The binder covers a largely aromatic surface on a cytoplasmic protein from Verrucomicrobiota, where tryptophans, phenylalanines and prolines in loops and helices lie alongside charged side chains.

Target: MSPEASADWEKLRTWRMPFGRFQGRPLYDIPAEYLCWFEQKGWPAGDLGRLLRIVLEAKREGADAAFDPLRRG

Starting minibinder, 91 residues: NDEEYDELNKLLDEKLSDEEWDDLDELGMKLQEIYARKINGGKSDYSFTSKKDIEKFASLMLKVRQYILKKKGEYSLKEIMDEVLEAFEKN

The predicted pose of the binder on its target:
């Protein structure tokens, strides 16, 4: 795993949504329907937006289970 | 904590229409950009680089939501949001 991918994985594990109607949720637990709203309006700046895009694309491809190790702790 | 966020969202849901929720989420994006720019020294790359910074921003957003709950009805959401945005720009 590349250093960039390892850093992203750690952020997915530890970060929570800092604003919006799903504030406080792990990024991978935000509903895809809501993430589509950001796609229409524009993504949040920086790593937050980039990670949310990764989550949406995983959910669209049926790969949400890839986040299951993060859900178990 | 998760329980605090859930309770606040319930109360806001009672006071906000779907359109007003969208407006509040858009405010959140604007405030995130302002905050990120300030902690990055005014650079165009608005990246949160630490968990501490994102948690501090989340704490500010919680206070914004509490303020909205207090003032909604006396003031329109637009008036409240304009006040909050102006305060963020000054700080």
């Amino acid at each position: 795993m590349s250093p960039e991918a390892s850093a992203d994985w750690e952020k997915l594990r530890t970060w929570r949504m800092p604003f919006g109607r799903f504030q406080g949720r792990p990024l991978y637990d935000i509903p895809a329907e809501y993430l589509c709203w950001f796609e229409q309006k524009g993504w949040p700046a920086g790593d937050l937006g980039r990670l949310l895009r990764i989550v949406l694309e995983a959910k669209r491809e049926g790969a949400d289970a890839a986040f299951d190790p993060l859900r178990r702790g | 904590n998760d329980e605090e966020y859930d309770e606040l969202n319930k109360l806001l849901d009672e006071k906000l229409s779907d359109e007003e929720w969208d407006d509040l989420d858009e405010l959140g994006m604007k405030l995130q950009e302002i905050y990120a720019r300030k902690i990055n020294g005014g650079k165009s790359d608005y990246s949160f680089t630490s968990k501490k910074d994102i948690e501090k921003f989340a704490s500010l957003m919680l206070k914004v939501r509490q303020y909205i709950l207090k003032k909604k009805g006396e003031y329109s959401l637009k008036e409240i949001m304009d006040e909050v945005l102006e305060a963020f720009e000054k700080n």

All structures and binding changes here come from a model's predictions, not from measurement. Each mutant is compared with the parent, the best design so far. Substituted residues belong to the binder, and the residues they contact belong to the target.

## Mutant 1

Problem: Binder N9 and D25 hydrogen-bond to the target's R21 backbone, D25 also pairs with its charge, and A58 rests on P18. Is N9W+D25E+A58I likely to hurt the interaction?

Solution: Yes, it likely does. E25 lacks the salt bridge, I58 reaches target R16, and binder F57 and M61 lose target F19. The larger side chains may unseat helix 3.

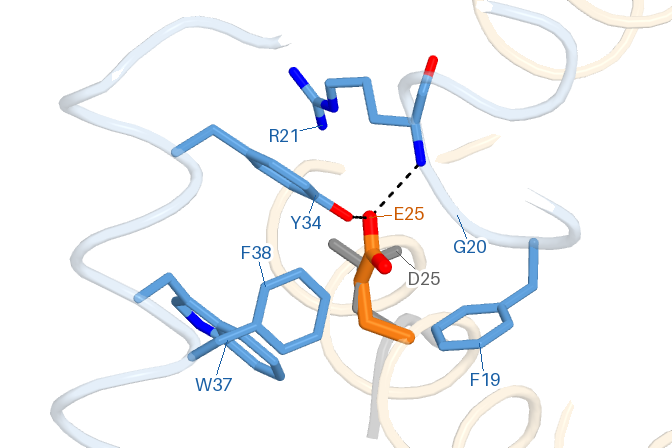
D25E near target R21, Y34 and W37, with the old side chain gray, the new one orange and target residues blue. Only one of the repeated predictions is pictured each time, with dashes for its possible hydrogen bonds; some don't hold up in repeat predictions, and the text doesn't count them.

## Mutant 2

Problem: Binder Y5 lies on target Q23 and G24, D22 pairs with R21, and E26 meets W37 and K41. Should we expect Y5N+D22E+E26D to improve binding?

Solution: No, expect no meaningful change. N5 and D26 keep their partners. Binder D13 and D18 take over the pairing with target R21, suggesting that several acids can serve.

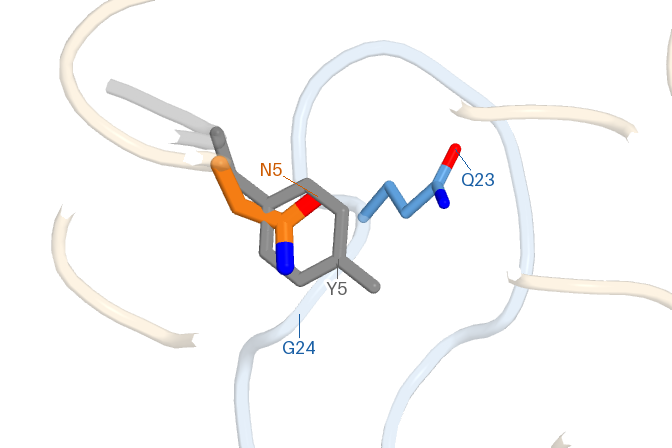
Y5N beside target Q23 and G24.

## Mutant 3

Problem: Binder N9 bonds to the target's R21 backbone, G28 grazes F19, and I54 sits against W15 and P18. Would N9Q+G28N+I54M hurt how the binder sticks?

Solution: Yes, it is predicted to hurt. M54 keeps its partners, Q9 loses the hydrogen bond, and N28 presses on target F19, possibly crowding a ring that glycine leaves room for.

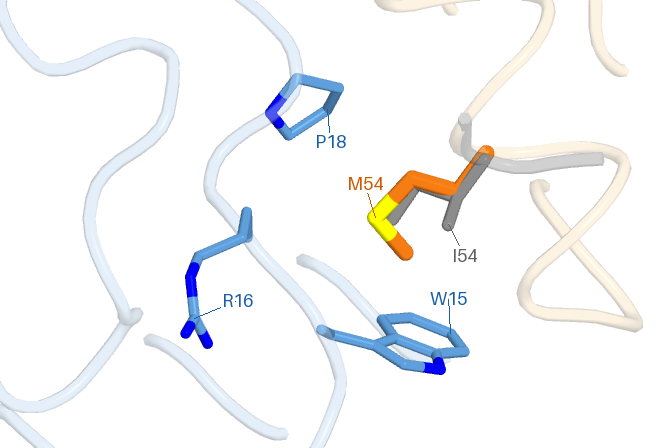
I54M beside target W15 and P18.

## Mutant 4

Problem: Binder Y5 touches target Q23 and G24, while I54 and A58 flank P18. Does Y5F+I54A+A58M at least match the parent?

Solution: No, it is predicted to fall short. F5 keeps its contacts and M58 extends to target R16, but A54 has no steady partner. Alanine is probably too short to cover target W15 and P18.

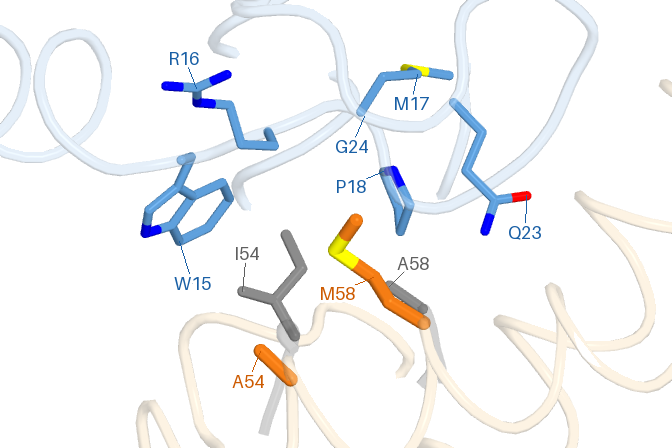
A58M and I54A around target W15, R16 and P18.

## Mutant 5

Problem: Binder M29 nestles among target F19, W37, F38 and P44, and K51 touches T14. Does M29K+K51Q compromise binding?

Solution: No, it is a predicted improvement and becomes the parent. Q51 stays on target T14. K29 retains F19, F38 and P44 and adds hydrogen bonds to the K41 and G42 backbone. Lysine plausibly suits this site because its hydrocarbon stem covers the rings while its amine reaches carbonyl oxygens.

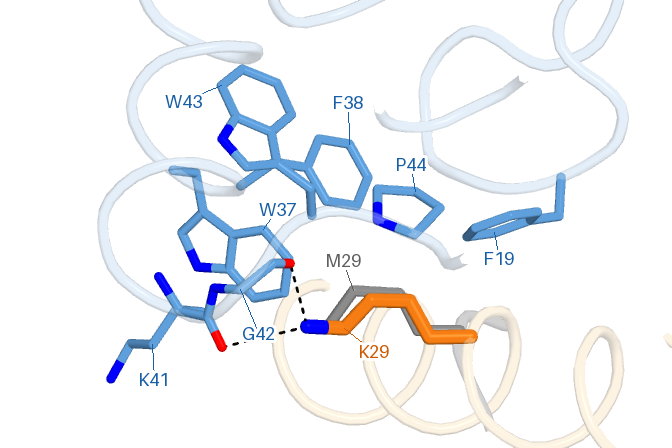
M29K among target F19, F38, K41, G42 and P44.

## Mutant 6

Problem: Binder E26 leans on target W37, and K29 bonds to the K41 and G42 backbone. In which direction does E26Q+K29F push binding?

Solution: Downward, in the model. Q26 still touches target W37, and F29 nestles against F19, F38 and W43. A phenyl ring cannot replace lysine's hydrogen bonds, which may explain the decline.

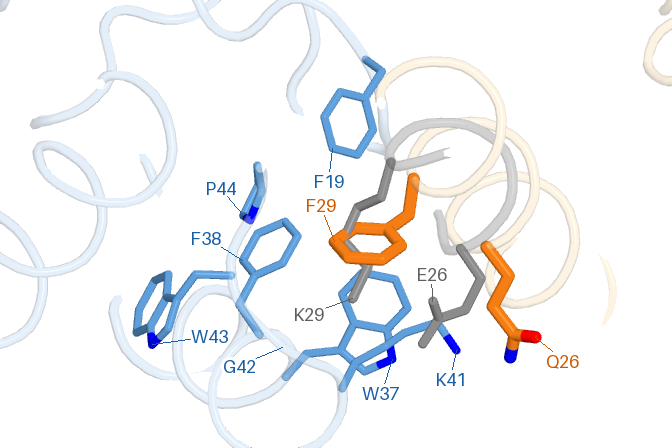
K29F and E26Q near target F19, W37, F38 and K41.

## Mutant 7

Problem: Binder D2 pairs with target R16, Y46 touches A45, and I54 covers W15 and P18. Is D2E+Y46V+I54V likely to hurt the interaction?

Solution: No, it probably stays the same, and the parent is kept. E2 switches to target R25, while both valines preserve the old contacts, so the extra bulk seems dispensable.

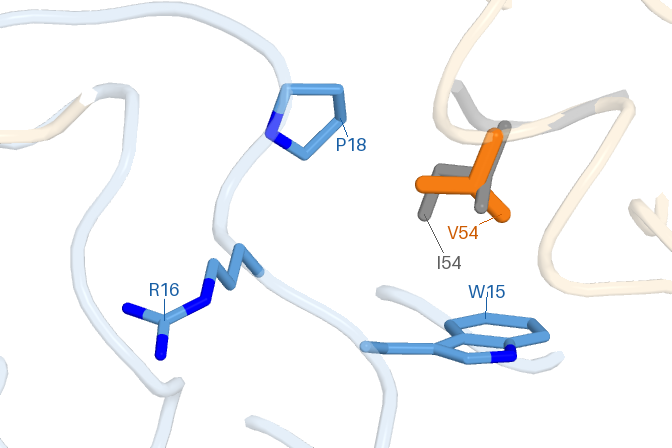
I54V beside target W15 and P18.

## Mutant 8

Problem: Binder Q32 and S47 hydrogen-bond to the backbone of target A45 and D47, respectively. Should we expect Q32E+S47E to improve binding?

Solution: No, expect a decline. E32 keeps its bond, but E47 loses serine's and sits near target D47, where like charges probably repel. Binder K29 also loses its bond to target K41.

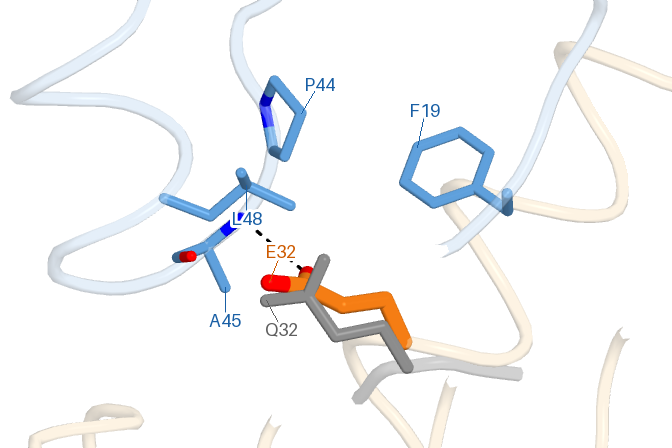
Q32E beside target P44 and A45.

## Mutant 9

Problem: Binder D13 has no consistent partner, and I54 covers target W15 and P18. Would D13E+I54V hurt how the binder sticks?

Solution: No, there is likely no real effect. V54 again holds both contacts. E13 gains a salt bridge to target R21, perhaps redundant because binder D18 already supplies one.

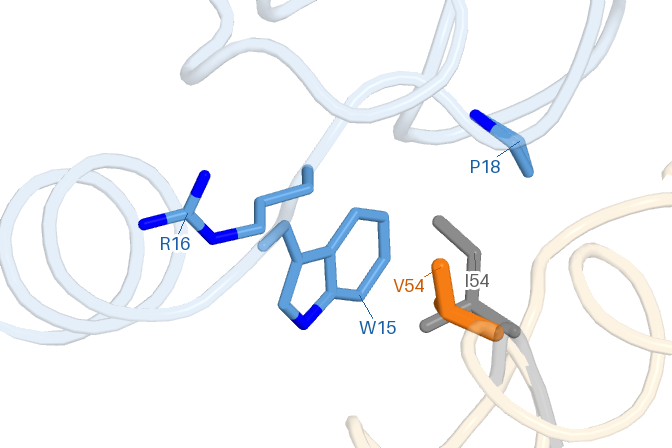
I54V against target W15, R16 and P18.

## Mutant 10

Problem: Binder D13 makes no lasting contact, while A58 meets target P18 and Q23. Does D13W+A58L at least match the parent?

Solution: Yes, it is predicted to match, though without replacing it. W13 lies on target R21, and L58 on P18 and Q23. The added packing may offset the loss of binder D18's salt bridge.

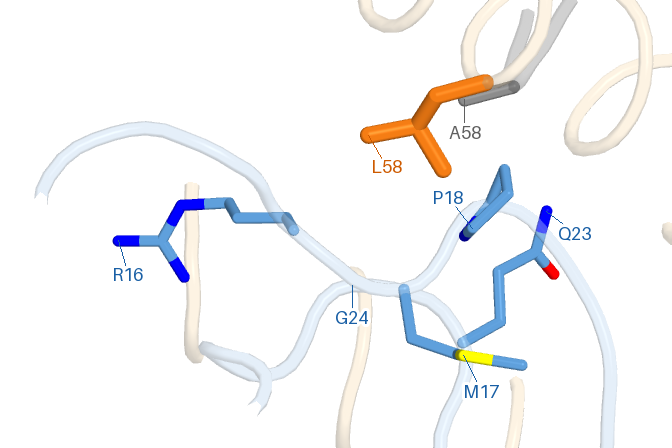
A58L beside target P18 and Q23.

## Mutant 11

Problem: Binder E26 rests on target W37, while G28 and L62 only brush F19 and Q23, respectively. Does E26S+G28H+L62I compromise binding?

Solution: Yes, severely, the model predicts. It cannot place this mutant reliably, so there are no contacts to interpret. Histidine crowding target F19 is one possibility.

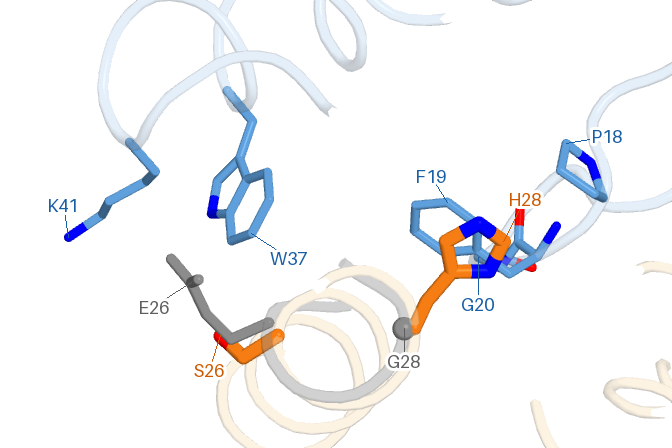
G28H and E26S laid onto the parent's pose, near target F19 and W37.

## Mutant 12

Problem: Binder Y5 touches target Q23 and G24, W21 lies on R21, and F48 on W15. In which direction does Y5H+W21E+F48L push binding?

Solution: Upward, by prediction, making this the parent. H5 has no steady contact, L48 only skims the target, and E21 stays against target R21. Binder D22 regains its salt bridge, and T49 forms a backbone hydrogen bond with target K11. An acid may suit the arginine's surroundings, but these mixed changes do not clearly explain the gain.

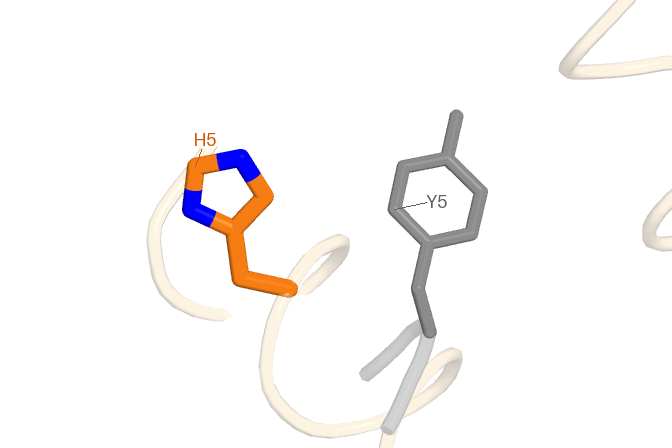
Y5H with the old binder laid onto the new pose and no target residue close enough to draw.

## Mutant 13

Problem: Binder L8 touches target Q23, K29 bonds to the K41 and G42 backbone, and E33 rests on A45. Is L8A+K29E+E33R likely to hurt the interaction?

Solution: Yes, it likely hurts a great deal. A8 loses contact, while R33 bonds to the target's W43 backbone. E29 pairs with target K41 but gives up F38 and the backbone bonds, probably because a carboxylate cannot donate to carbonyls.

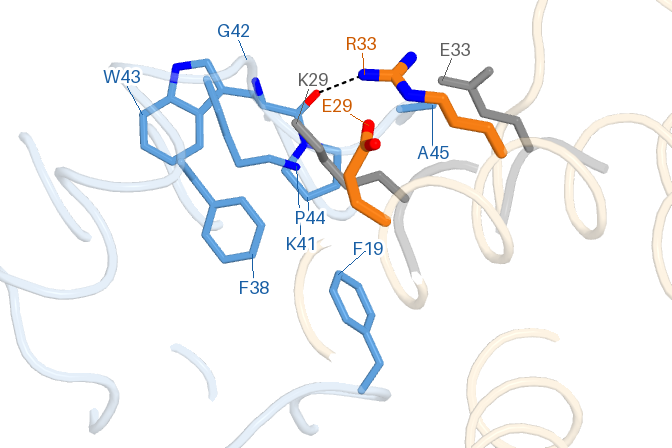
K29E and E33R near target F38, K41, W43 and A45.

## Mutant 14

Problem: Binder D22 pairs with target R21 and touches W37, while A58 sits on P18. Should we expect D22K+A58I to improve binding?

Solution: No, expect a decline. K22 keeps target W37 but loses the salt bridge, putting positive charge near the arginine. I58 again reaches target R16. Either could contribute.

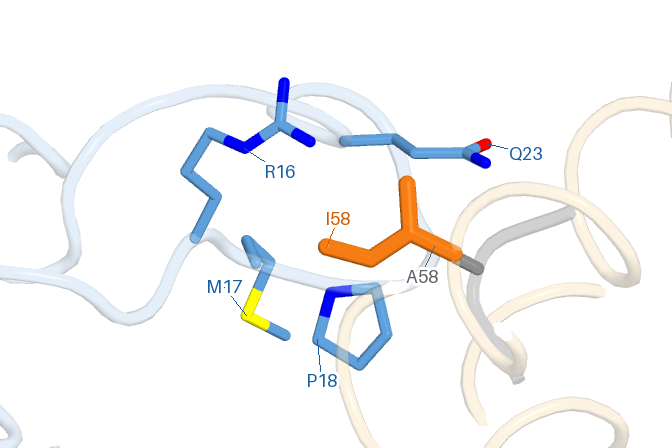
A58I beside target R16, P18 and Q23.

## Mutant 15

Problem: Binder D25 bonds to target Y34 and touches W37, T49 makes a backbone bond to K11, and I54 covers W15 and P18. Would D25A+T49K+I54V hurt how the binder sticks?

Solution: No, it should help, and it becomes the parent. A25 keeps target W37, K49 merely grazes K11 and W15, and V54 holds its partners. Valine appeared in two neutral mutants, so the gain more likely comes from the other substitutions. Alanine may avoid the cost of burying charge against aromatic rings.

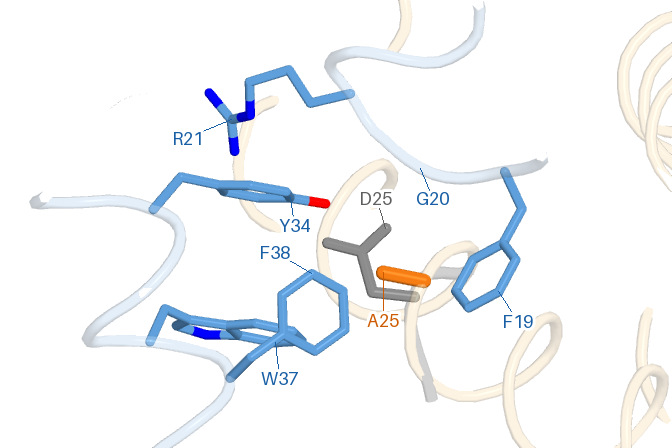
D25A beside target Y34 and W37.

## Mutant 16

Problem: Binder H5 and S50 lightly touch target R16 and W15, respectively, and Q32 bonds to the A45 backbone. Does H5Y+Q32Y+S50E at least match the parent?

Solution: No, it is predicted to fall short. Y5 and E50 contribute little contact. Y32 trades the hydrogen bond for packing on target L48, plausibly a poor exchange.

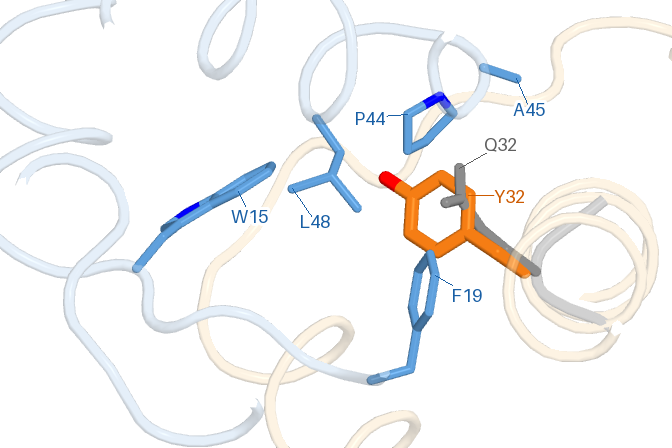
Q32Y near target A45 and L48.

## Mutant 17

Problem: Binder D22 rests on target W37, and G28 grazes F19. Does D22E+G28L compromise binding?

Solution: Yes, the predicted loss is large. E22 keeps target W37, L28 presses on F19, and binder R65 loses its bond to the target's G20 backbone. D22E appeared in a neutral mutant earlier, so crowding at position 28 is the likelier cause.

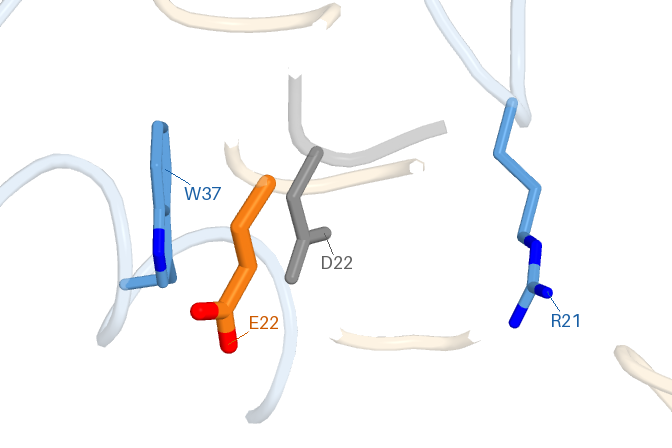
D22E near target R21 and W37.

## Mutant 18

Problem: Binder E26 leans on target W37, and S50 skims W15. In which direction does E26Q+S50F push binding?

Solution: Downward, according to the model. Both positions keep similar contacts, which leaves the result unexplained, although every mutant that removes the acid at 26 declines.

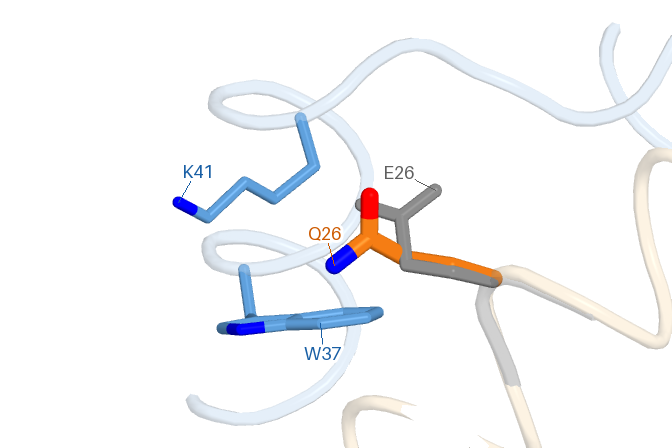
E26Q beside target W37 and K41.

## What the target wants

The best design is mutant 15, which carries Y5H+W21E+D25A+M29K+F48L+T49K+K51Q+I54V. It has a confidently modelled interface and is predicted to bind far better than the start.

Final minibinder: NDEEHDELNKLLDEKLSDEEEDDLAELGKKLQEIYARKINGGKSDYSLKSQKDVEKFASLMLKVRQYILKKKGEYSLKEIMDEVLEAFEKN

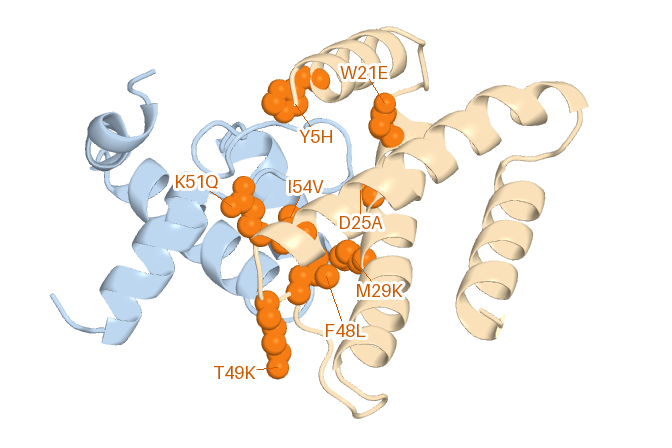
The final complex, with the target pale blue, the binder pale orange and side chains that differ from the start as orange spheres.

Because substitutions always come in groups, preferences at single positions are inferences. On binder helix 2, the predictions favor lysine at 29, lying across target F19, F38 and P44 and bonding to the K41 and G42 backbone. They favor glycine at 28 beside target F19, alanine at 25 and an acid at 26 against W37, and acids at 18, 21 and 22 around R21. Binder Q32 and S47 supply neutral hydrogen bonds to the backbone of target A45 and D47.

On helix 3, the predictions favor valine or isoleucine at 54 against target W15 and P18. Binder F57 and M61 cover target F19, and R65 bonds to the G20 backbone. Alanine suffices at 58 and leucine appears tolerated, whereas mutants with isoleucine or methionine there decline.

The predictions argue against larger residues at 28, phenylalanine or glutamate at 29, alanine at 54, positive charge at 22 and an acid facing target D47.